# A nanobody against a nuclear transport factor 2 family protein

The starting design is a 123-residue nanobody (VHH). Its CDR1 and CDR2 rest on a helix and nearby loops of the target, while CDR3 reaches across loops to the strands. The target is a nuclear transport factor 2 family protein from Hyphomicrobiales, possibly a single domain of it.

Target sequence: MPSDPVWTLERSFWLEGASFYDAHLHAGAVMIFPHMGTLDRISIIESLAAASRWTEVEMEERHTAAADHTIVLTYLAVAHRDTDPPYRAFCSSTYVRTGDDWMMLAHQQTPQD

Starting nanobody: QVQLVESGGGLVQAGGSLRLSCAASESISSFLFIGWFRQAPGPEREFVATILLVNGNTYYRNSVKGRFTISRDNAKNTVYLQMNNMKPEDTAVYYCAASNQLEGLLINGYDYWGQGTQVTVSS

The predicted pose of the binder on its target:
């Protein structure tokens, strides 16, 4: 049921690199990765210079909450790379409407275990 | 091919200090994280500490915060783990590992591993 453009963006944040993030992260964006504190936009994009990206991701248990110009997504991510077991994490992402675009403002991952 | 070589392990008395080194065969700035895991008798390696190399931020397992310090020397392609006020519970094989994943505290995000160095803390 996720024909919503923000679900397409969410998938791309798992699979794409620095140029995608630069185009779709809000100026004030923050992310929290497992057991880490907050990374700001600059640190996120700098990290992508060295980061490997996931090759596939499924997003299960999807929920969408909306208010005015804000959409919050929650889901269980199942991310794949190579032959390793998949990475499983409960996620939330907040998007804000900026002109005609949705920009990611916040993202957090909590490992399922 | 990336190689990580740990050194500095050994026997130390409780309350003592030990410094581990992890020398990388390539520039450490080519990795997102370099960190330390340890394995006591039992099946699982546990996270100890890691450093996000792009900005130098450090992350620690709660039980070692305040006692252990991770640091780096880019010129020597080396990451260090300074272990102070050591406890018998710190006894383990310590592994250096490197990751290019943003989820850098999770063991399955580390693709490059050293052979391990034994650390033994006697009471």
């Amino acid at each position: 049921m996720p024909s919503d453009p923000v679900w397409t963006l969410e998938r791309s944040f798992w699979l794409e690199g620095a140029s995608f993030y630069d185009a779709h992260l809000h100026a004030g964006a923050v992310m929290i990765f497992p057991h880490m504190g907050t990374l700001d936009r600059i640190s996120i994009i700098e990290s992508l210079a060295a980061a490997s990206r996931w090759t596939e991701v499924e997003m299960e248990e999807r929920h969408t909450a909306a208010a005015d110009h804000t959409i919050v997504l929650t889901y269980l991510a199942v991310a794949h790379r190579d032959t390793d077991p998949p990475y499983r994490a409960f996620c939330s992402s907040t998007y804000v409407r900026t002109g005609d675009d949705w920009m990611m403002l916040a993202h957090q991952q909590t490992p399922q275990d | 091919q990336v190689q990580l070589v740990e050194s500095g392990g050994g026997l130390v008395q409780a309350g003592g200090s030990l410094r581990l080194s992890c020398a990388a065969s390539e520039s450490i700035s080519s990795f997102l994280f370099i960190g330390w895991f340890r394995q006591a008798p039992g099946p699982e390696r546990e996270f100890v500490a890691t450093i996000l190399l792009v900005n130098g931020n450090t992350y620690y397992r709660n039980s070692v915060k305040g006692r252990f310090t991770i640091s780096r020397d880019n010129a020597k392609n080396t990451v260090y783990l300074q272990m102070n006020n050591m406890k018998p519970e710190d006894t383990a094989v310590y592994y250096c590992a490197a990751s290019n994943q943003l989820e850098g505290l999770l063991i399955n995000g580390y693709d490059y591993w050293g052979q391990g160095t034994q650390v033994t803390v006697s009471s």

Every structure and binding effect here is predicted, not measured. Numbering runs sequentially along each chain, without an antibody scheme. Mutations are always in the nanobody, and each mutant is built on and compared with the reference, the best design so far.

## CDR3 and its neighbours

L105 in CDR3 lies against the target's H35 and M36. What does L105->G do?

Result: The mutant scores above the start and becomes the reference. Glycine only grazes the target's P34, H35 and M36, but nanobody F47 now reaches H35. Removing leucine may let the surfaces settle together.

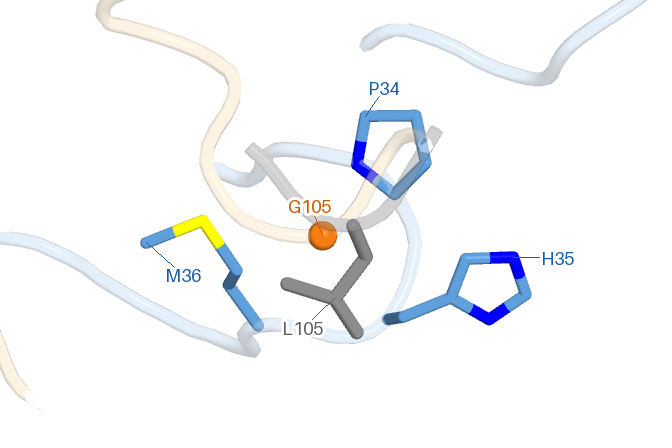
L105->G beside target P34, H35 and M36, with the old side chain gray, the new one orange and target residues blue. In every panel, a dashed line is a polar contact in that particular model; only those that persist from model to model count as bonds in the text.

Y59 in CDR2 touches target M36 and L39, and the backbone of N108 in CDR3 hydrogen-bonds to target R81. How do Y59->V and N108->Y fare together?

Result: The modelled interaction gets much weaker. Y108 meets the target's Y87, P111 and D113, but its R81 bond is gone, and V59 misses L39. Either mutation could be responsible.

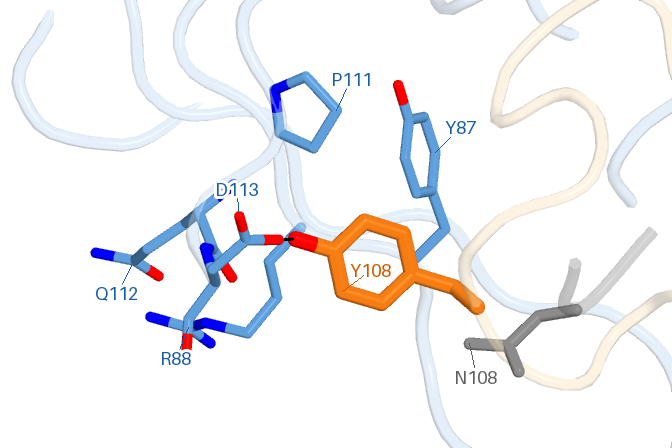
N108->Y near target Y87, P111 and D113.

In CDR3, E103 touches target F33 and hydrogen-bonds to target W54 and Q109, while G104 brushes target M36. What follows from E103->I with G104->Y?

Result: The mutant scores far below the reference and has no reliable pose. Isoleucine cannot make glutamate's side-chain hydrogen bonds, and tyrosine may crowd the loop, but the effects cannot be separated.

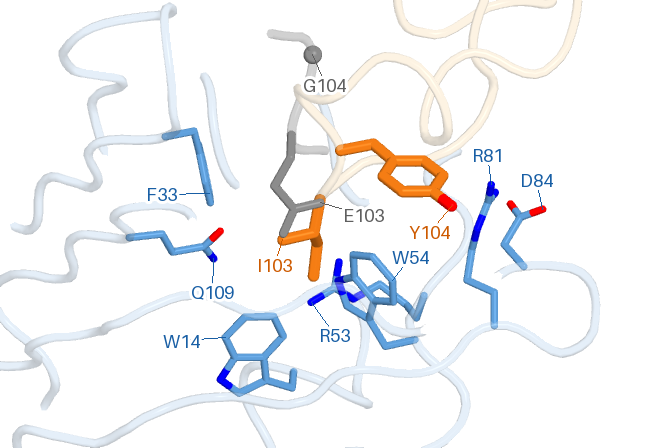
E103->I and G104->Y overlaid on the reference pose, near target F33, W54 and Q109.

Q101 in CDR3 rests on target S52 and R81, and G105 skims target P34, H35 and M36. What about Q101->F with G105->T?

Result: The modelled interaction gets stronger, and both mutations enter the reference. F101 adds contact with target W54, while T105 touches target H35 and hydrogen-bonds to the P34 backbone. Aromatic packing and a compact hydrogen-bond donor both plausibly help, though neither is tested alone.

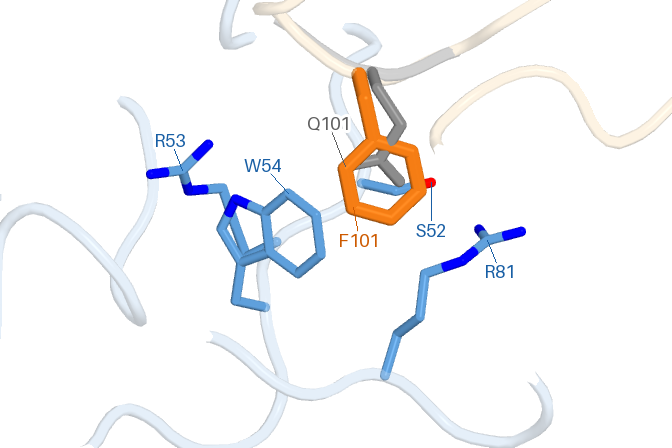
Q101->F beside target S52, W54 and R81.

## CDR1 and the contacts around target R81

L32 in CDR1 sits on target S47 and A51. How does L32->V compare?

Result: It scores far below the reference. Valine touches target A50 and A51 but loses S47, suggesting it is too short to reach the helix as leucine does.

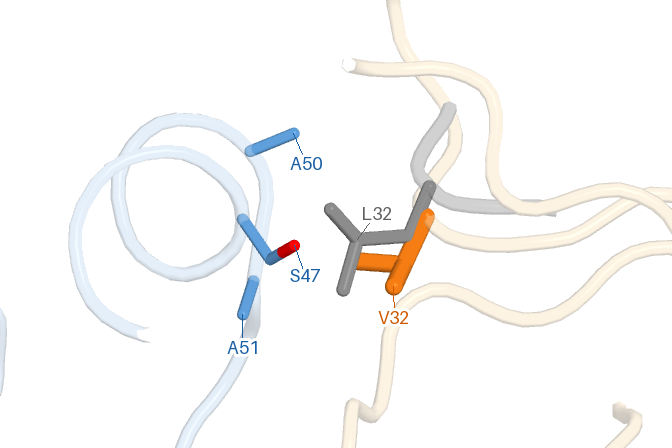
L32->V near target S47, A50 and A51.

D111 in CDR3 forms a salt bridge with target R81 but also lies near the like-charged target D84. What does D111->W bring?

Result: A much weaker modelled interaction. Tryptophan finds no stable contact, and nanobody N108 also loses its bond to R81. The salt bridge probably outweighs any repulsion from D84.

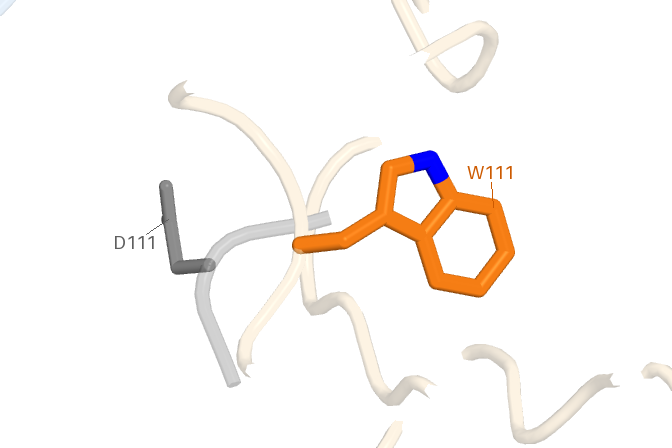
D111->W, with the old binder overlaid on the new pose and no target residue near enough to draw.

With L32 still on target S47 and A51, what happens with L32->K?

Result: This mutant scores below the reference. Lysine keeps A51 and hydrogen-bonds to the backbone of target S47 and A49, but nanobody L102 loses target F33. The new bonds may not repay the cost of moving a charge out of water.

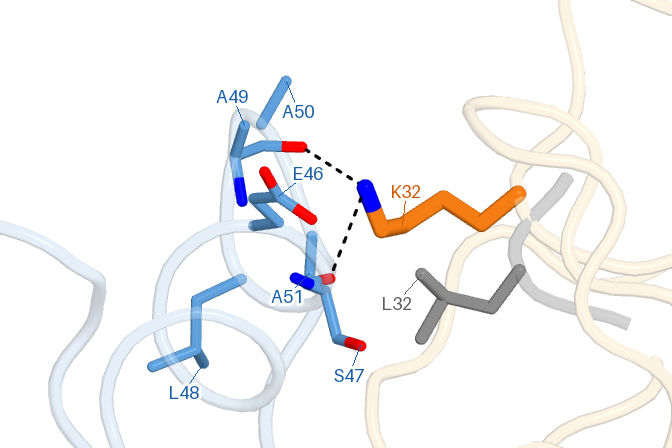
L32->K beside target S47, A49 and A51.

The nanobody's own F33, in CDR1, leans on target M36. What is the effect of F33->A?

Result: The modelled interaction weakens sharply. Alanine hardly reaches M36, and nanobody E103 loses its hydrogen bond to target Q109. The ring may both cover the methionine and support CDR3.

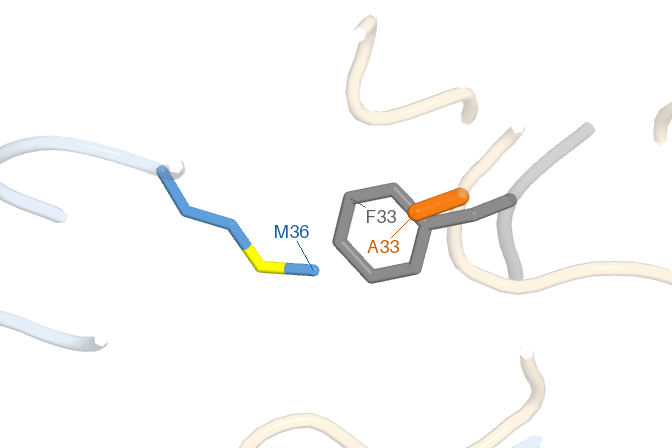
F33->A beside target M36.

F101 touches target S52, W54 and R81, and its CDR3 neighbour L102 touches target F33. How does F101->Y with L102->R turn out?

Result: It scores far below the reference, with no dependable pose. Arginine may be ill suited to a nonpolar site, but the tyrosine hydroxyl could also be at fault.

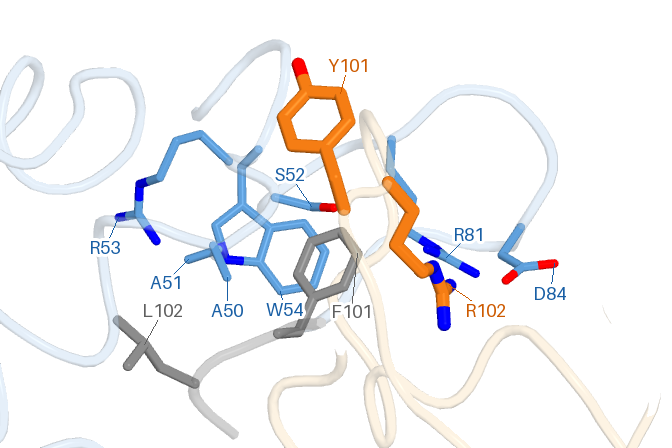
F101->Y and L102->R overlaid on the reference pose, near target S52, R53, W54 and R81.

Nanobody F33 still contacts target M36. What does the larger ring of F33->W do?

Result: The modelled interaction is much weaker. Tryptophan keeps M36, while nanobody L106 loses target P111. The contacts explain little, though the extra bulk may disturb CDR3.

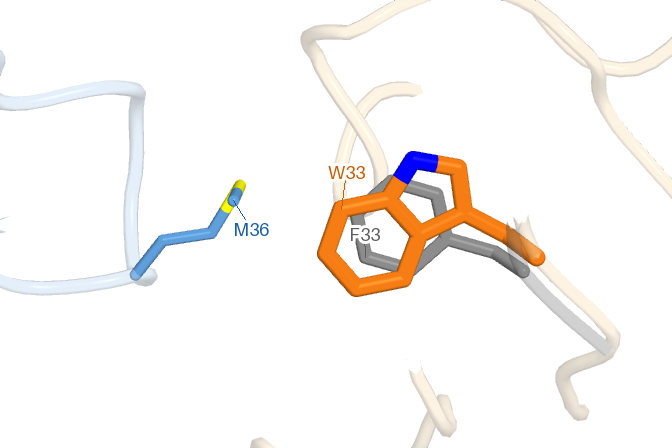
F33->W beside target M36.

## The target's helix, loops and strands

L102 in CDR3 has target F33 as its partner. What changes with L102->F?

Result: The mutant scores above the reference and replaces it. Phenylalanine keeps that contact and extends to I44, S47 and L48 on the target helix. It appears to fill a largely hydrophobic space that leucine only partly occupies.

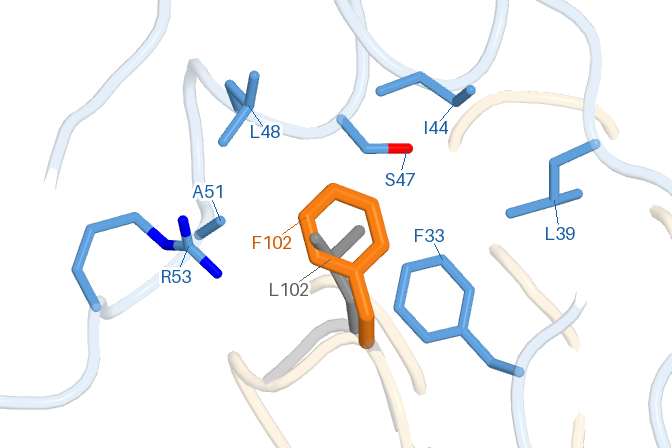
L102->F among target F33, I44, S47 and L48.

In this reference, nanobody F33 remains on target M36. How does F33->L fare?

Result: It scores far below the reference. Leucine still touches M36, but nanobody F102 loses target I44. Taken with alanine and tryptophan, this suggests that phenylalanine's particular shape matters.

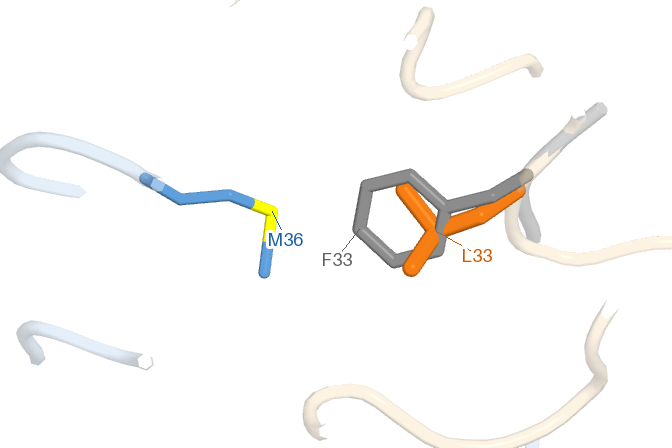
F33->L beside target M36.

L106 in CDR3 nestles against target P34, Y87 and P111. What comes of L106->G?

Result: The modelled interaction becomes far weaker. Glycine merely brushes target P34 and H35. Unlike at position 105, leucine here seems to supply needed packing against the proline and tyrosine rings.

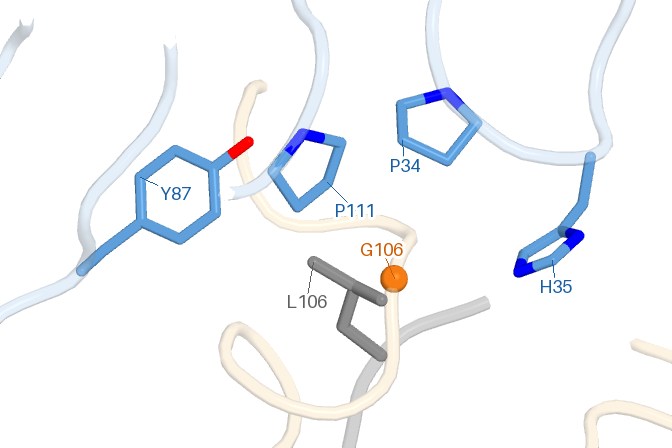
L106->G near target P34, H35, Y87 and P111.

Y59 in CDR2 now rests on target M36. What does Y59->V do by itself?

Result: The mutant lands far below the reference in score. Valine loses M36 and just grazes target H35, probably for lack of reach. This mutation could therefore account for the earlier drop when paired with N108->Y, though the reference then was different.

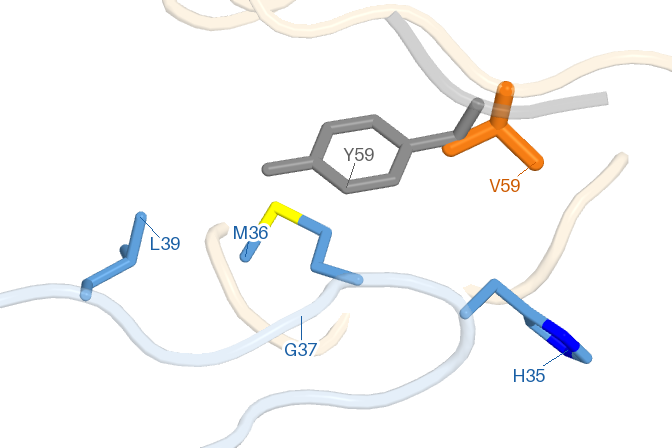
Y59->V near target H35, M36 and L39.

Nanobody F33 touches target M36, and G109 in CDR3 lightly contacts target R81. What happens when F33->L is combined with G109->D?

Result: The modelled interaction is much weaker than the reference's. L33 keeps M36, and D109 forms a salt bridge with R81. That bridge does not rescue F33->L, and aspartate's own effect remains unknown.

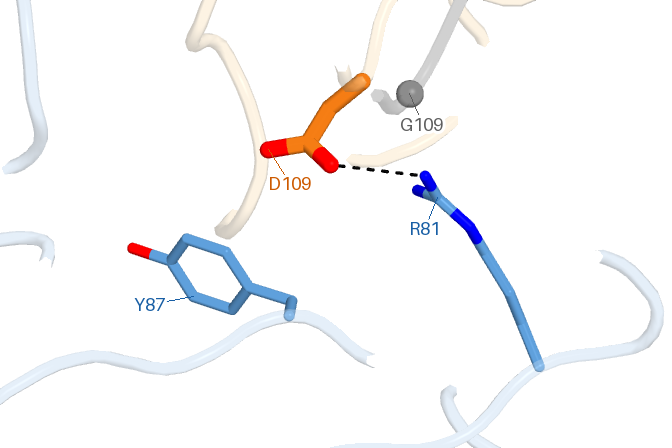
G109->D near target R81 and Y87.

V54 in CDR2 touches target E46. E103 touches target F33, P34 and Y87 and hydrogen-bonds to target Q109. How do V54->H and E103->W perform together?

Result: The pair scores far below the reference. H54 adds target S47. W103 reaches target F13, W14, Y21 and H107, among others, but loses the Q109 bond, and nanobody L32 leaves target A50 and A51. The bulky ring may shift the binder, although histidine could share the blame.

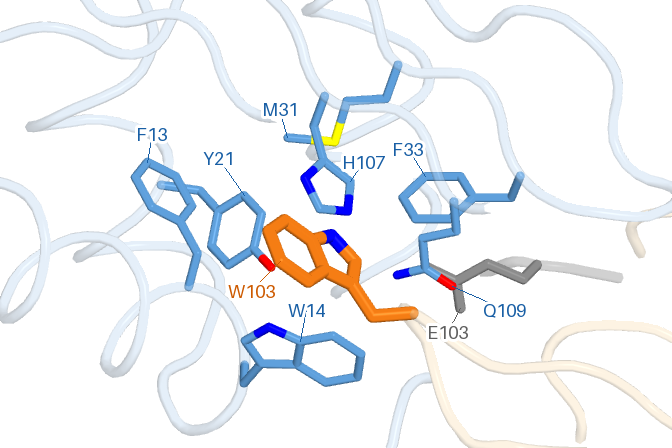
E103->W among target F13, W14, Y21 and H107, with the old binder overlaid on the new pose.

F102 spans target F33, I44, S47 and L48. What does F102->V do?

Result: The modelled interaction weakens greatly. Valine keeps S47 and L48 but loses F33 and I44, consistent with a space that needs a large nonpolar side chain.

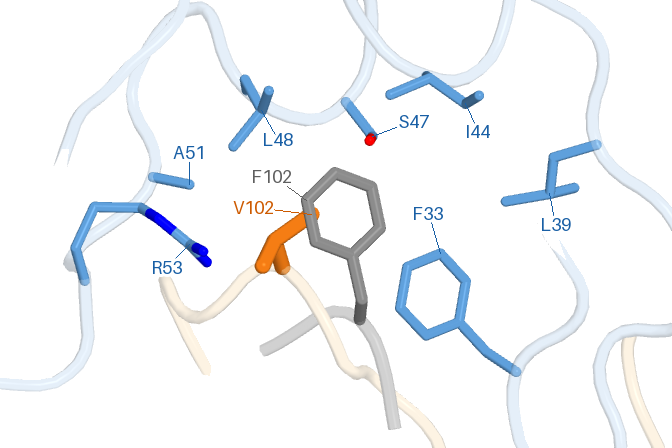
F102->V near target F33, I44, S47 and L48.

## The interface as a whole

The best design carries Q101->F, L102->F and L105->T, the last by way of glycine. It scores far above the start, and its interface is predicted with confidence.

Final nanobody: QVQLVESGGGLVQAGGSLRLSCAASESISSFLFIGWFRQAPGPEREFVATILLVNGNTYYRNSVKGRFTISRDNAKNTVYLQMNNMKPEDTAVYYCAASNFFEGTLINGYDYWGQGTQVTVSS

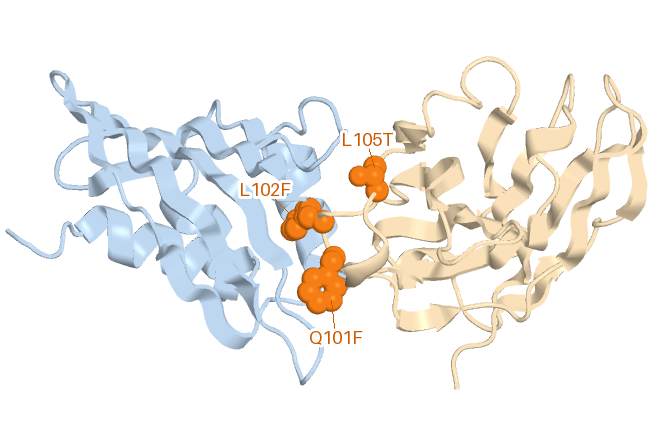
The final complex, with the target pale blue, the nanobody pale orange and side chains that differ from the start as orange spheres.

The predictions favor well-fitted nonpolar side chains: phenylalanine at nanobody position 102 between target F33 and the helix, leucine at 106 against target P34, Y87 and P111, and leucine at 32 on target S47, A50 and A51. At target M36, they favor phenylalanine at nanobody 33 and tyrosine at 59. Nanobody F101 near target W54 and a compact T105 bonded to target P34 are supported as a pair.

They also favor keeping nanobody D111 paired with target R81 and, less certainly because it is never mutated alone, E103 bonded to target Q109. They argue against shrinking nanobody positions 32, 33, 59, 102 or 106, placing tryptophan at 33 or 111, or putting lysine at 32. An added salt bridge or broader contact does not guarantee stronger predicted binding when packing elsewhere is lost.